# Interface mutations in a nanobody designed against PAI 2

The target was protease synthase and sporulation protein PAI 2 from Hydrogenophaga.

Target sequence: MYVPPHHRFDDRAAQLDLIDAHPLGTWVCLGADGLTASHRPFVLDRNRGNHGTLSVRIDPDDAGARAVPAGAPSLIVFHGPQAYISPGWYPGKAEHGRVVPTWNYVVVHAHGAVRWTADGAGIEIAIQRLEGKLKASQDEARADREGTVVGLTASGSEAARTMAALVQHALNTSPH

Starting nanobody, numbered sequentially along the chain: EVQLVESGGGLVQAGGSLRLSCVASGITISKRAMAWYRQPPGNERDWVATIVTKLKLYADSVKGRFTVSRDNAKNTLYLQMNSLEPEDTATYYCWDLEDRIWGQGTLVTVSS

Predicted starting complex, target first:
Amino acid sequence: MYVPPHHRFDDRAAQLDLIDAHPLGTWVCLGADGLTASHRPFVLDRNRGNHGTLSVRIDPDDAGARAVPAGAPSLIVFHGPQAYISPGWYPGKAEHGRVVPTWNYVVVHAHGAVRWTADGAGIEIAIQRLEGKLKASQDEARADREGTVVGLTASGSEAARTMAALVQHALNTSPH
Amino acid sequence: EVQLVESGGGLVQAGGSLRLSCVASGITISKRAMAWYRQPPGNERDWVATIVTKLKLYADSVKGRFTVSRDNAKNTLYLQMNSLEPEDTATYYCWDLEDRIWGQGTLVTVSS
């Protein structure tokens, strides 16, 4: 995952908090027909393994998942808060005219090998590596970040308000 | 009217523990991004911890020692402070990120 230094999100405890808050993960692995993705409500046990262990039950009729062998490498993607960032919120747009839309988001990638439970009812993935990214307008000018907080808050959705809080947090903890 | 009232400050010896409380009125704390800040004597306010949904973020100087949490039934934000050091001496403030409202603060003094 591409993570510029200002988007760094490598606090292990905070990465695991994100998984607990957003347990519907995208499970990516190599299946019979190539790369496959499915969306599953993982359970995190922070106390098993160096970085925690993810588990989920697999429906007996899920032939695609059941074709995945023990030891297969897996990626699970956990999406946290995300929101569209309108160039219309930037004071710099009126001055420069060359601002672009983007998305702010929080994401965690968990990497590990598949292990089938002894009863065959589900899978476990001992997390071997966690990667995090927190994109919250940290690389924008202060005035444009302030305009973004106002724009997101006015949008009214829970996701937009959550992202406004993260942008404001980054503003308040920034030396600039 | 939104109000935030901090309590639980006091004098404690180094290595001790305190639990700060912030009781909110006029907002539902479970639906807000909340933070703790502190102002050491003669210094500016420093960020301590932020809670957004279940996501908890900490300043490097307090990681592993401080825990932010909330009790939705009591509409209260907490800061559990363990292994306190003299450098933790400050007035501690609760902050509602959405309304940009501060509490009045509670003083924590850590003696050596």
């Amino acid at each position: 995952m591409y993570v510029p230094p200002h988007h760094r999100f490598d606090d292990r405890a905070a990465q695991l908090d994100l998984i607990d808050a957003h347990p519907l993960g995208t499970w990516v692995c190599l299946g019979a027909d190539g790369l496959t993705a499915s969306h599953r409500p993982f359970v995190l046990d922070r106390n098993r393994g160096n970085h925690g262990t993810l588990s989920v039950r697999i429906d007996p009729d899920d032939a695609g998942a059941r074709a995945v062998p023990a030891g297969a490498p897996s990626l699970i993607v956990f999406h946290g808060p995300q929101a569209y960032i309108s160039p219309g919120w930037y004071p710099g747009k009126a001055e420069h005219g060359r601002v672009v839309p983007t998305w702010n988001y929080v994401v965690v990638h968990a990497h590990g090998a598949v292990r089938w439970t002894a009863d065959g009812a589900g899978i476990e993935i001992a997390i071997q590596r966690l990667e995090g990214k927190l994109k919250a307008s940290q690389d924008e000018a202060r005035a444009d970040r302030e305009g973004t907080v106002v724009g997101l808050t006015a949008s009214g959705s829970e996701a937009a308000r959550t992202m406004a809080a993260l942008v404001q947090h980054a503003l308040n903890t920034s030396p600039h | 009217e939104v109000q935030l009232v901090e309590s639980g400050g006091g004098l404690v010896q180094a290595g001790g523990s305190l639990r700060l409380s912030c009781v909110a009125s006029g907002i539902t704390i479970s639906k807000r991004a909340m933070a703790w800040y502190r102002q050491p004597p003669g210094n500016e306010r420093d960020w301590v911890a932020t809670i957004v949904t279940k996501l908890k973020l900490y300043a490097d100087s307090v990681k592993g020692r401080f825990t932010v949490s909330r009790d939705n039934a009591k509409n209260t934000l907490y800061l559990q402070m363990n292994s306190l050091e003299p450098e933790d001496t400050a007035t501690y403030y609760c902050w509602d990120l959405e309304d940009r409202i501060w509490g009045q603060g509670t003083l924590v003094t850590v003696s050596s």

Every structure and binding effect described here was predicted by computation, not measured.

## CDR2 and the flanking loops

In round 1, the nanobody's CDR2 mutation L55T gave far poorer predicted binding than the starting template. L55 had rested against target F9 and A14, whereas the variant could not be placed reliably. Threonine was probably too small and polar for this hydrophobic patch.

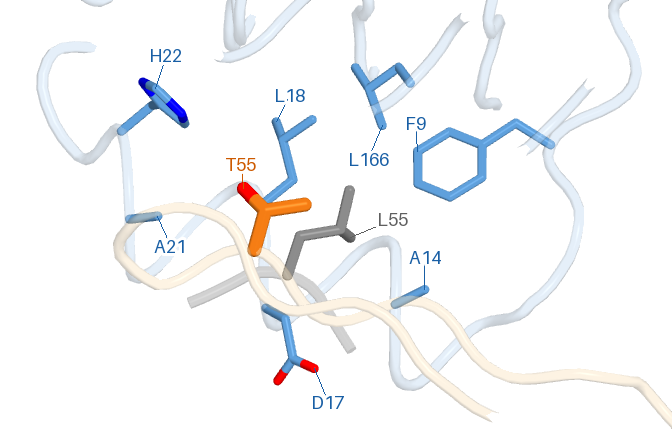
L55T is shown near target F9, A14 and L18, with the old side chain gray, the new one orange and target residues blue. In every panel, a dashed line is a polar contact in that particular model; a bond that most other predictions lack is treated as absent in the text.

Round 2 built E98K/R100P, in CDR3, from the template, and predicted binding was neither stronger nor weaker. The salt bridge from E98 to target R161 and the hydrogen bond from R100 to target Q168 disappeared, as did the backbone hydrogen bond from binder K56 to target D17. New packing by binder V52, L57 and K63 may have compensated.

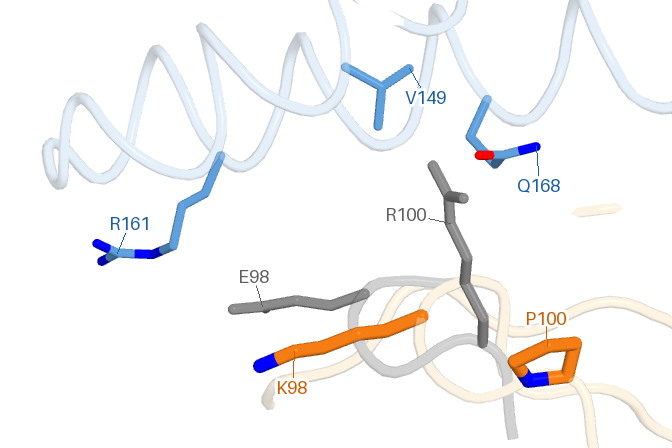
E98K/R100P is shown with target V149, R161 and Q168.

Round 3 assessed K31S/L57I, whose computed binding was much weaker than the template's. In CDR1, K31 had only grazed target R161, while L57 in CDR2 had lain against target H169. The variant had no dependable binding mode, and the loss could not be assigned to either mutation alone.

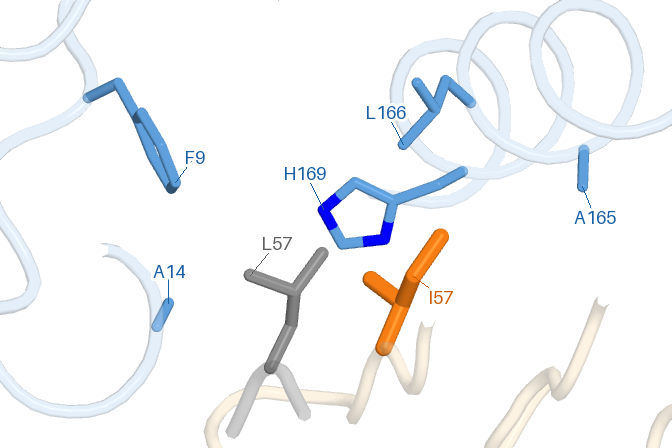
L57I is shown with target F9, A14 and H169.

In round 4, the CDR2 variant K54L showed essentially unchanged predicted binding. Leucine met target A21 as lysine had, suggesting that either hydrocarbon chain could cover this small residue. Binder V52 and K63 gained packing, while K56 lost its backbone bond to target D17. The starting design remained the template.

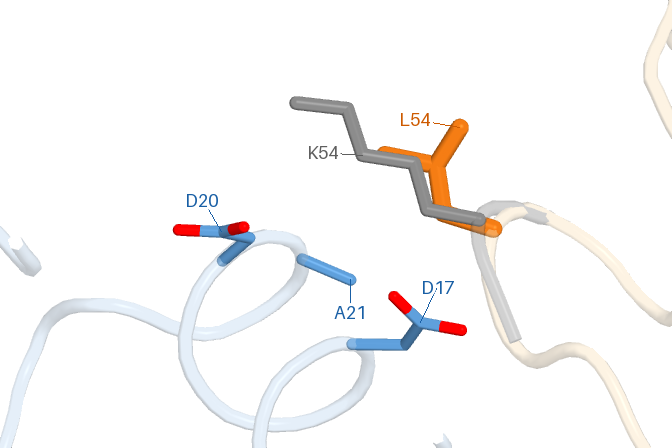
K54L is shown with target D17, D20 and A21.

Round 5 introduced L55N/L57F into CDR2 and yielded a far weaker predicted binder. The leucines had covered target F9, A14 and H169, and without them no reliable complex emerged. A polar amide at 55 or a bulky ring at 57 could each have disrupted that packing.

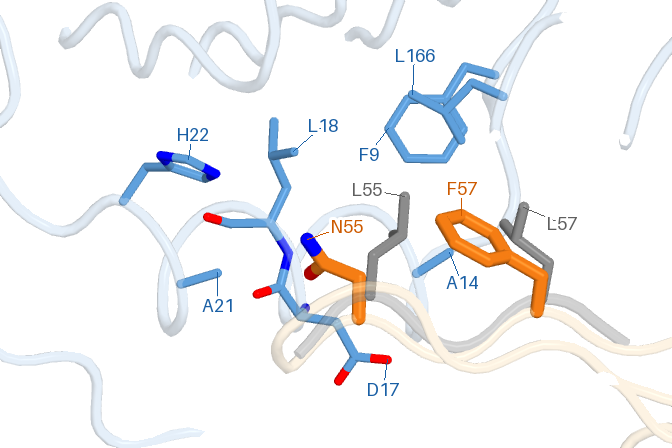
L55N/L57F is laid onto the earlier design's pose, near target F9, A14 and L166.

Round 6 examined L55I, whose modelled binding was stronger than the template's. The side chain moved from target F9 and A14 to the helical residues D17 and L18, and binder E98 gained packing against target R161. Isoleucine branches nearer the backbone than leucine, which may have suited this helix. Threonine branches similarly but had fared badly, so hydrophobic bulk apparently mattered too. L55I was carried forward.

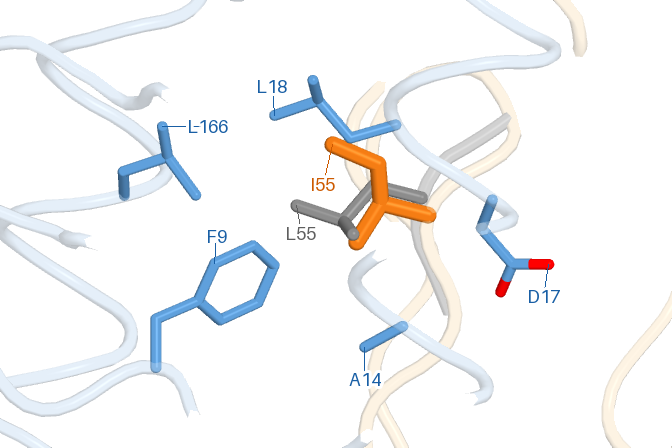
L55I is shown with target F9, A14, D17 and L18.

In round 7, the CDR2 variant L57N showed much poorer computed binding than the new template. L57 had leaned on the ring of target H169, but the variant could not be positioned with confidence. Because asparagine is only somewhat smaller than leucine, lost nonpolar surface and the cost of burying an amide were plausible causes.

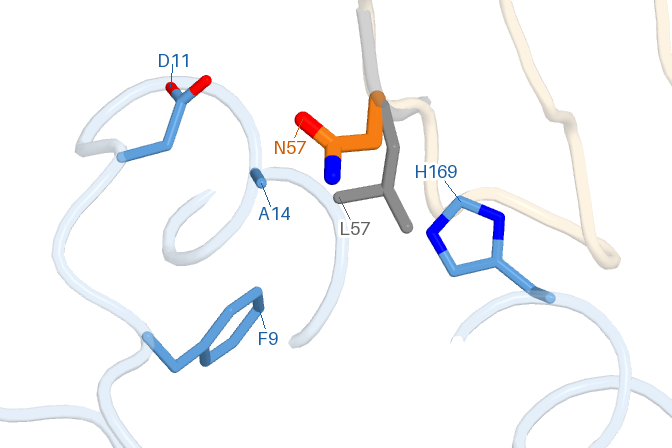
L57N is laid onto the earlier design's pose, with target F9, D11, A14 and H169.

## The CDR3 edge and the CDR2 core

Round 8 placed R100K in the template's CDR3, and the variant was the stronger predicted binder. R100 had only brushed target Q168, and lysine found no lasting partner. The nanobody shifted, however, bringing its T53, I55 and L57 against target T162, P81 and F9, respectively. It gave up hydrogen bonds to target N172 and D17 and packing against D20. Any benefit therefore seemed indirect, perhaps through the reseating of CDR2. R100K joined the template.

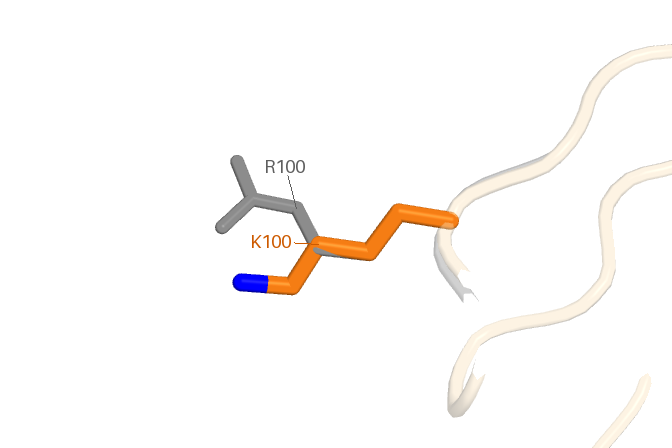
R100K is shown with the old binder laid onto the new pose and no target residue close enough to draw.

Round 9 evaluated V52L in CDR2, and its expected binding was far weaker than the template's. Valine had fitted against target T162, A165 and L166, whereas leucine lost T162. The packing gained in round 8 also vanished, although the hydrogen bonds to target N172 and D17 returned. The longer side chain may have pushed the loop out of a snug fit.

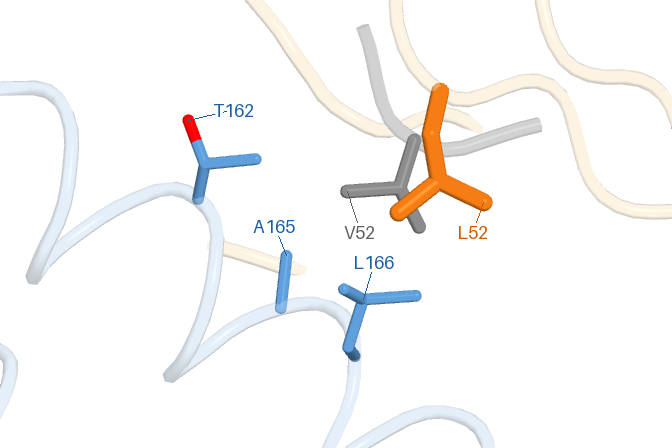
V52L is shown with target T162, A165 and L166.

In round 10, the reversion I55L showed poorer predicted binding. Isoleucine had contacted target L18, P81 and L166. Leucine kept L166 but exchanged the others for target F9 and V106, and binder T53 parted from target T162. As in round 6, shape appeared to distinguish the two isomers, and I55 was retained.

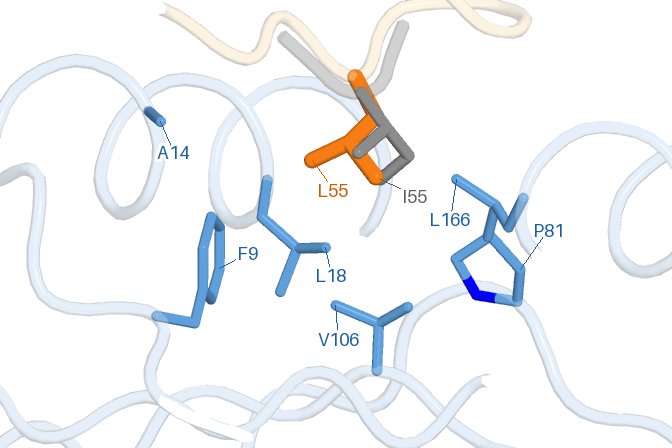
I55L is shown with target F9, L18, P81, V106 and L166.

## CDR1 and the polar rim

Round 11 built R32N/K56R from the template and produced a stronger predicted binder. In CDR1, R32 had lacked a stable partner, whereas N32 hydrogen-bonded to target R161, as did the backbone of binder K31. Removing a positive charge may have eased the loop's approach to that arginine. In CDR2, R56 kept the salt bridge to target D17 and added a backbone hydrogen bond to it, despite lying near the positive target R46.

Elsewhere, binder K63 gained a salt bridge to target D11 and binder I55 regained target D17, while packing against target T162 and P81 was lost. The two mutations were not tested separately, and both were carried forward.

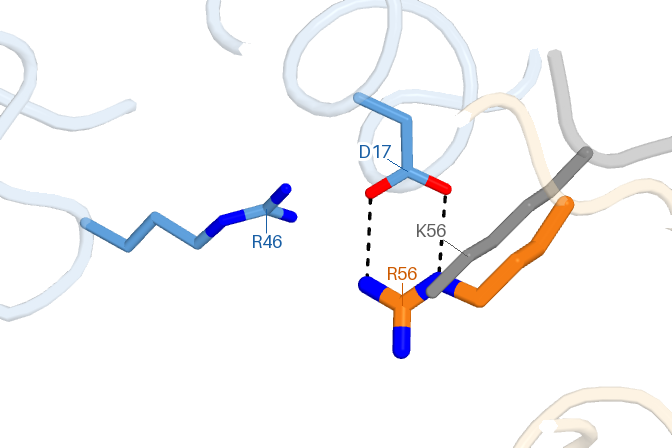
K56R is shown with target D17 and R46.

Round 12 assessed I29V in CDR1, whose computed binding was on par with the template's. Neither residue engaged the target consistently, which probably explained why removing a methyl group mattered little.

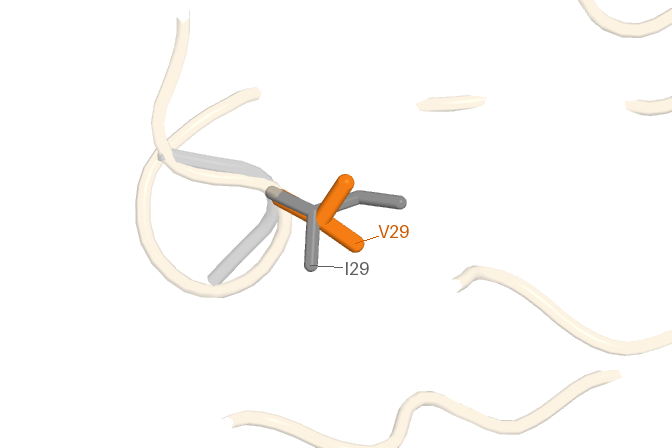
I29V is shown with no target residue close enough to draw.

In round 13, the CDR1 variant K31T showed about the same predicted binding as the template. Threonine preserved the hydrogen bond to target R161, presumably because that bond came from the backbone and did not require lysine's side chain.

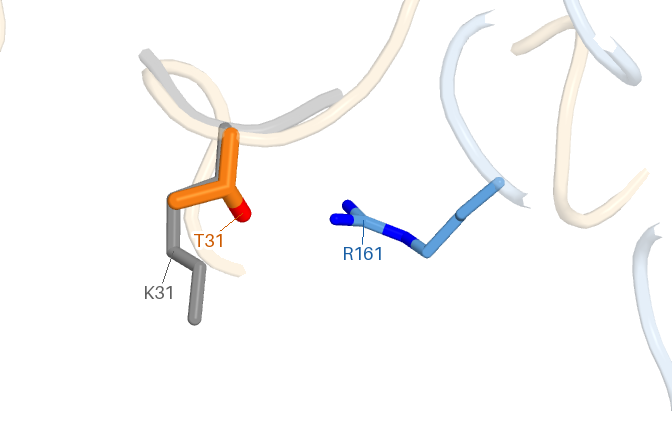
K31T is shown with target R161.

Round 14 added K31T/M34L to the template's CDR1, and modelled binding was neither stronger nor weaker. Position 34 had no persistent target contact before or after. T31 only skimmed target R161, which also lost its hydrogen bond to binder N32 and its packing with binder E98. The contacts did not explain why these losses were tolerated.

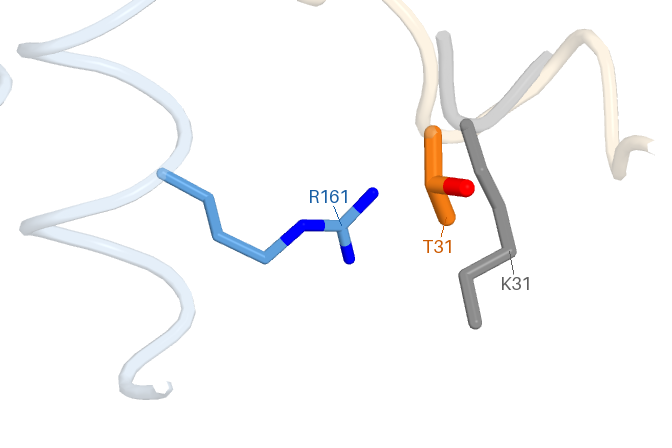
K31T, from the K31T/M34L pair, is shown with target R161.

Round 15 examined K31T/T53S, whose predicted binding was comparable to the template's. The backbone bond from binder position 31 to target R161 gave way to a glancing contact. In CDR2, T53 had scarcely reached target A21 and T162, and serine held no contact. Binder I55 also lost target D17. These interactions seemed dispensable here, and the template was kept.

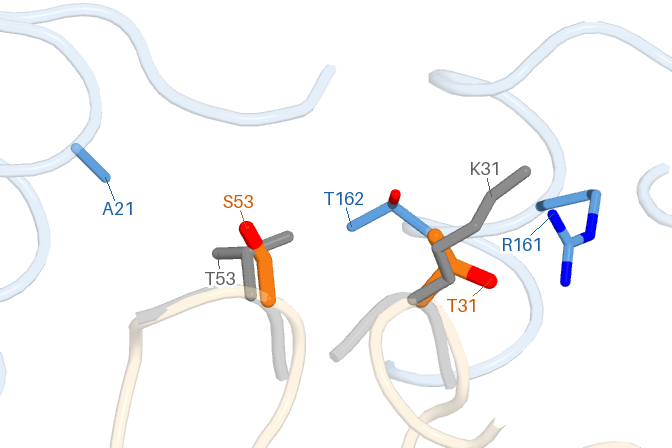
K31T/T53S is shown with target A21, R161 and T162.

## The interface as a whole

The best design was the round 11 template, carrying R32N/L55I/K56R/R100K. Its predicted binding was far better than the starting nanobody's, and its interface was modelled with moderate confidence.

Final sequence: EVQLVESGGGLVQAGGSLRLSCVASGITISKNAMAWYRQPPGNERDWVATIVTKIRLYADSVKGRFTVSRDNAKNTLYLQMNSLEPEDTATYYCWDLEDKIWGQGTLVTVSS

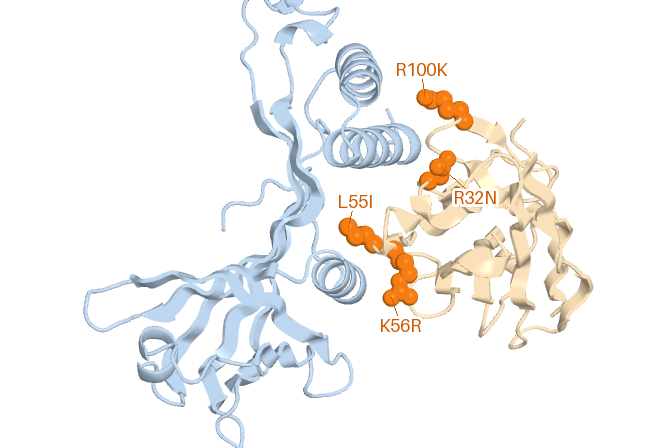
The final complex is shown with the target pale blue, the binder pale orange and side chains that differ from the start as orange spheres.

The predictions favored a closely fitted aliphatic core in the binder's CDR2: valine at 52 against target L166, isoleucine at 55 against target D17 and L18, and leucine at 57 against target H169. Binder W47, T50 and L97 also surrounded H169 but were never varied. At the rim, the favored design paired a neutral hydrogen-bonding residue at 32, facing target R161, with arginine at 56, facing target D17. Lysine was preferred to arginine at 100, without a steady contact of its own.

Binder positions 29, 31, 34, 53, 54 and 98 each tolerated a substitution, some only as tested in pairs. The predictions argued against polar side chains at 55 or 57 and against enlarging V52 to leucine. Isoleucine and phenylalanine at 57 also warranted caution, although each was tried only alongside another mutation.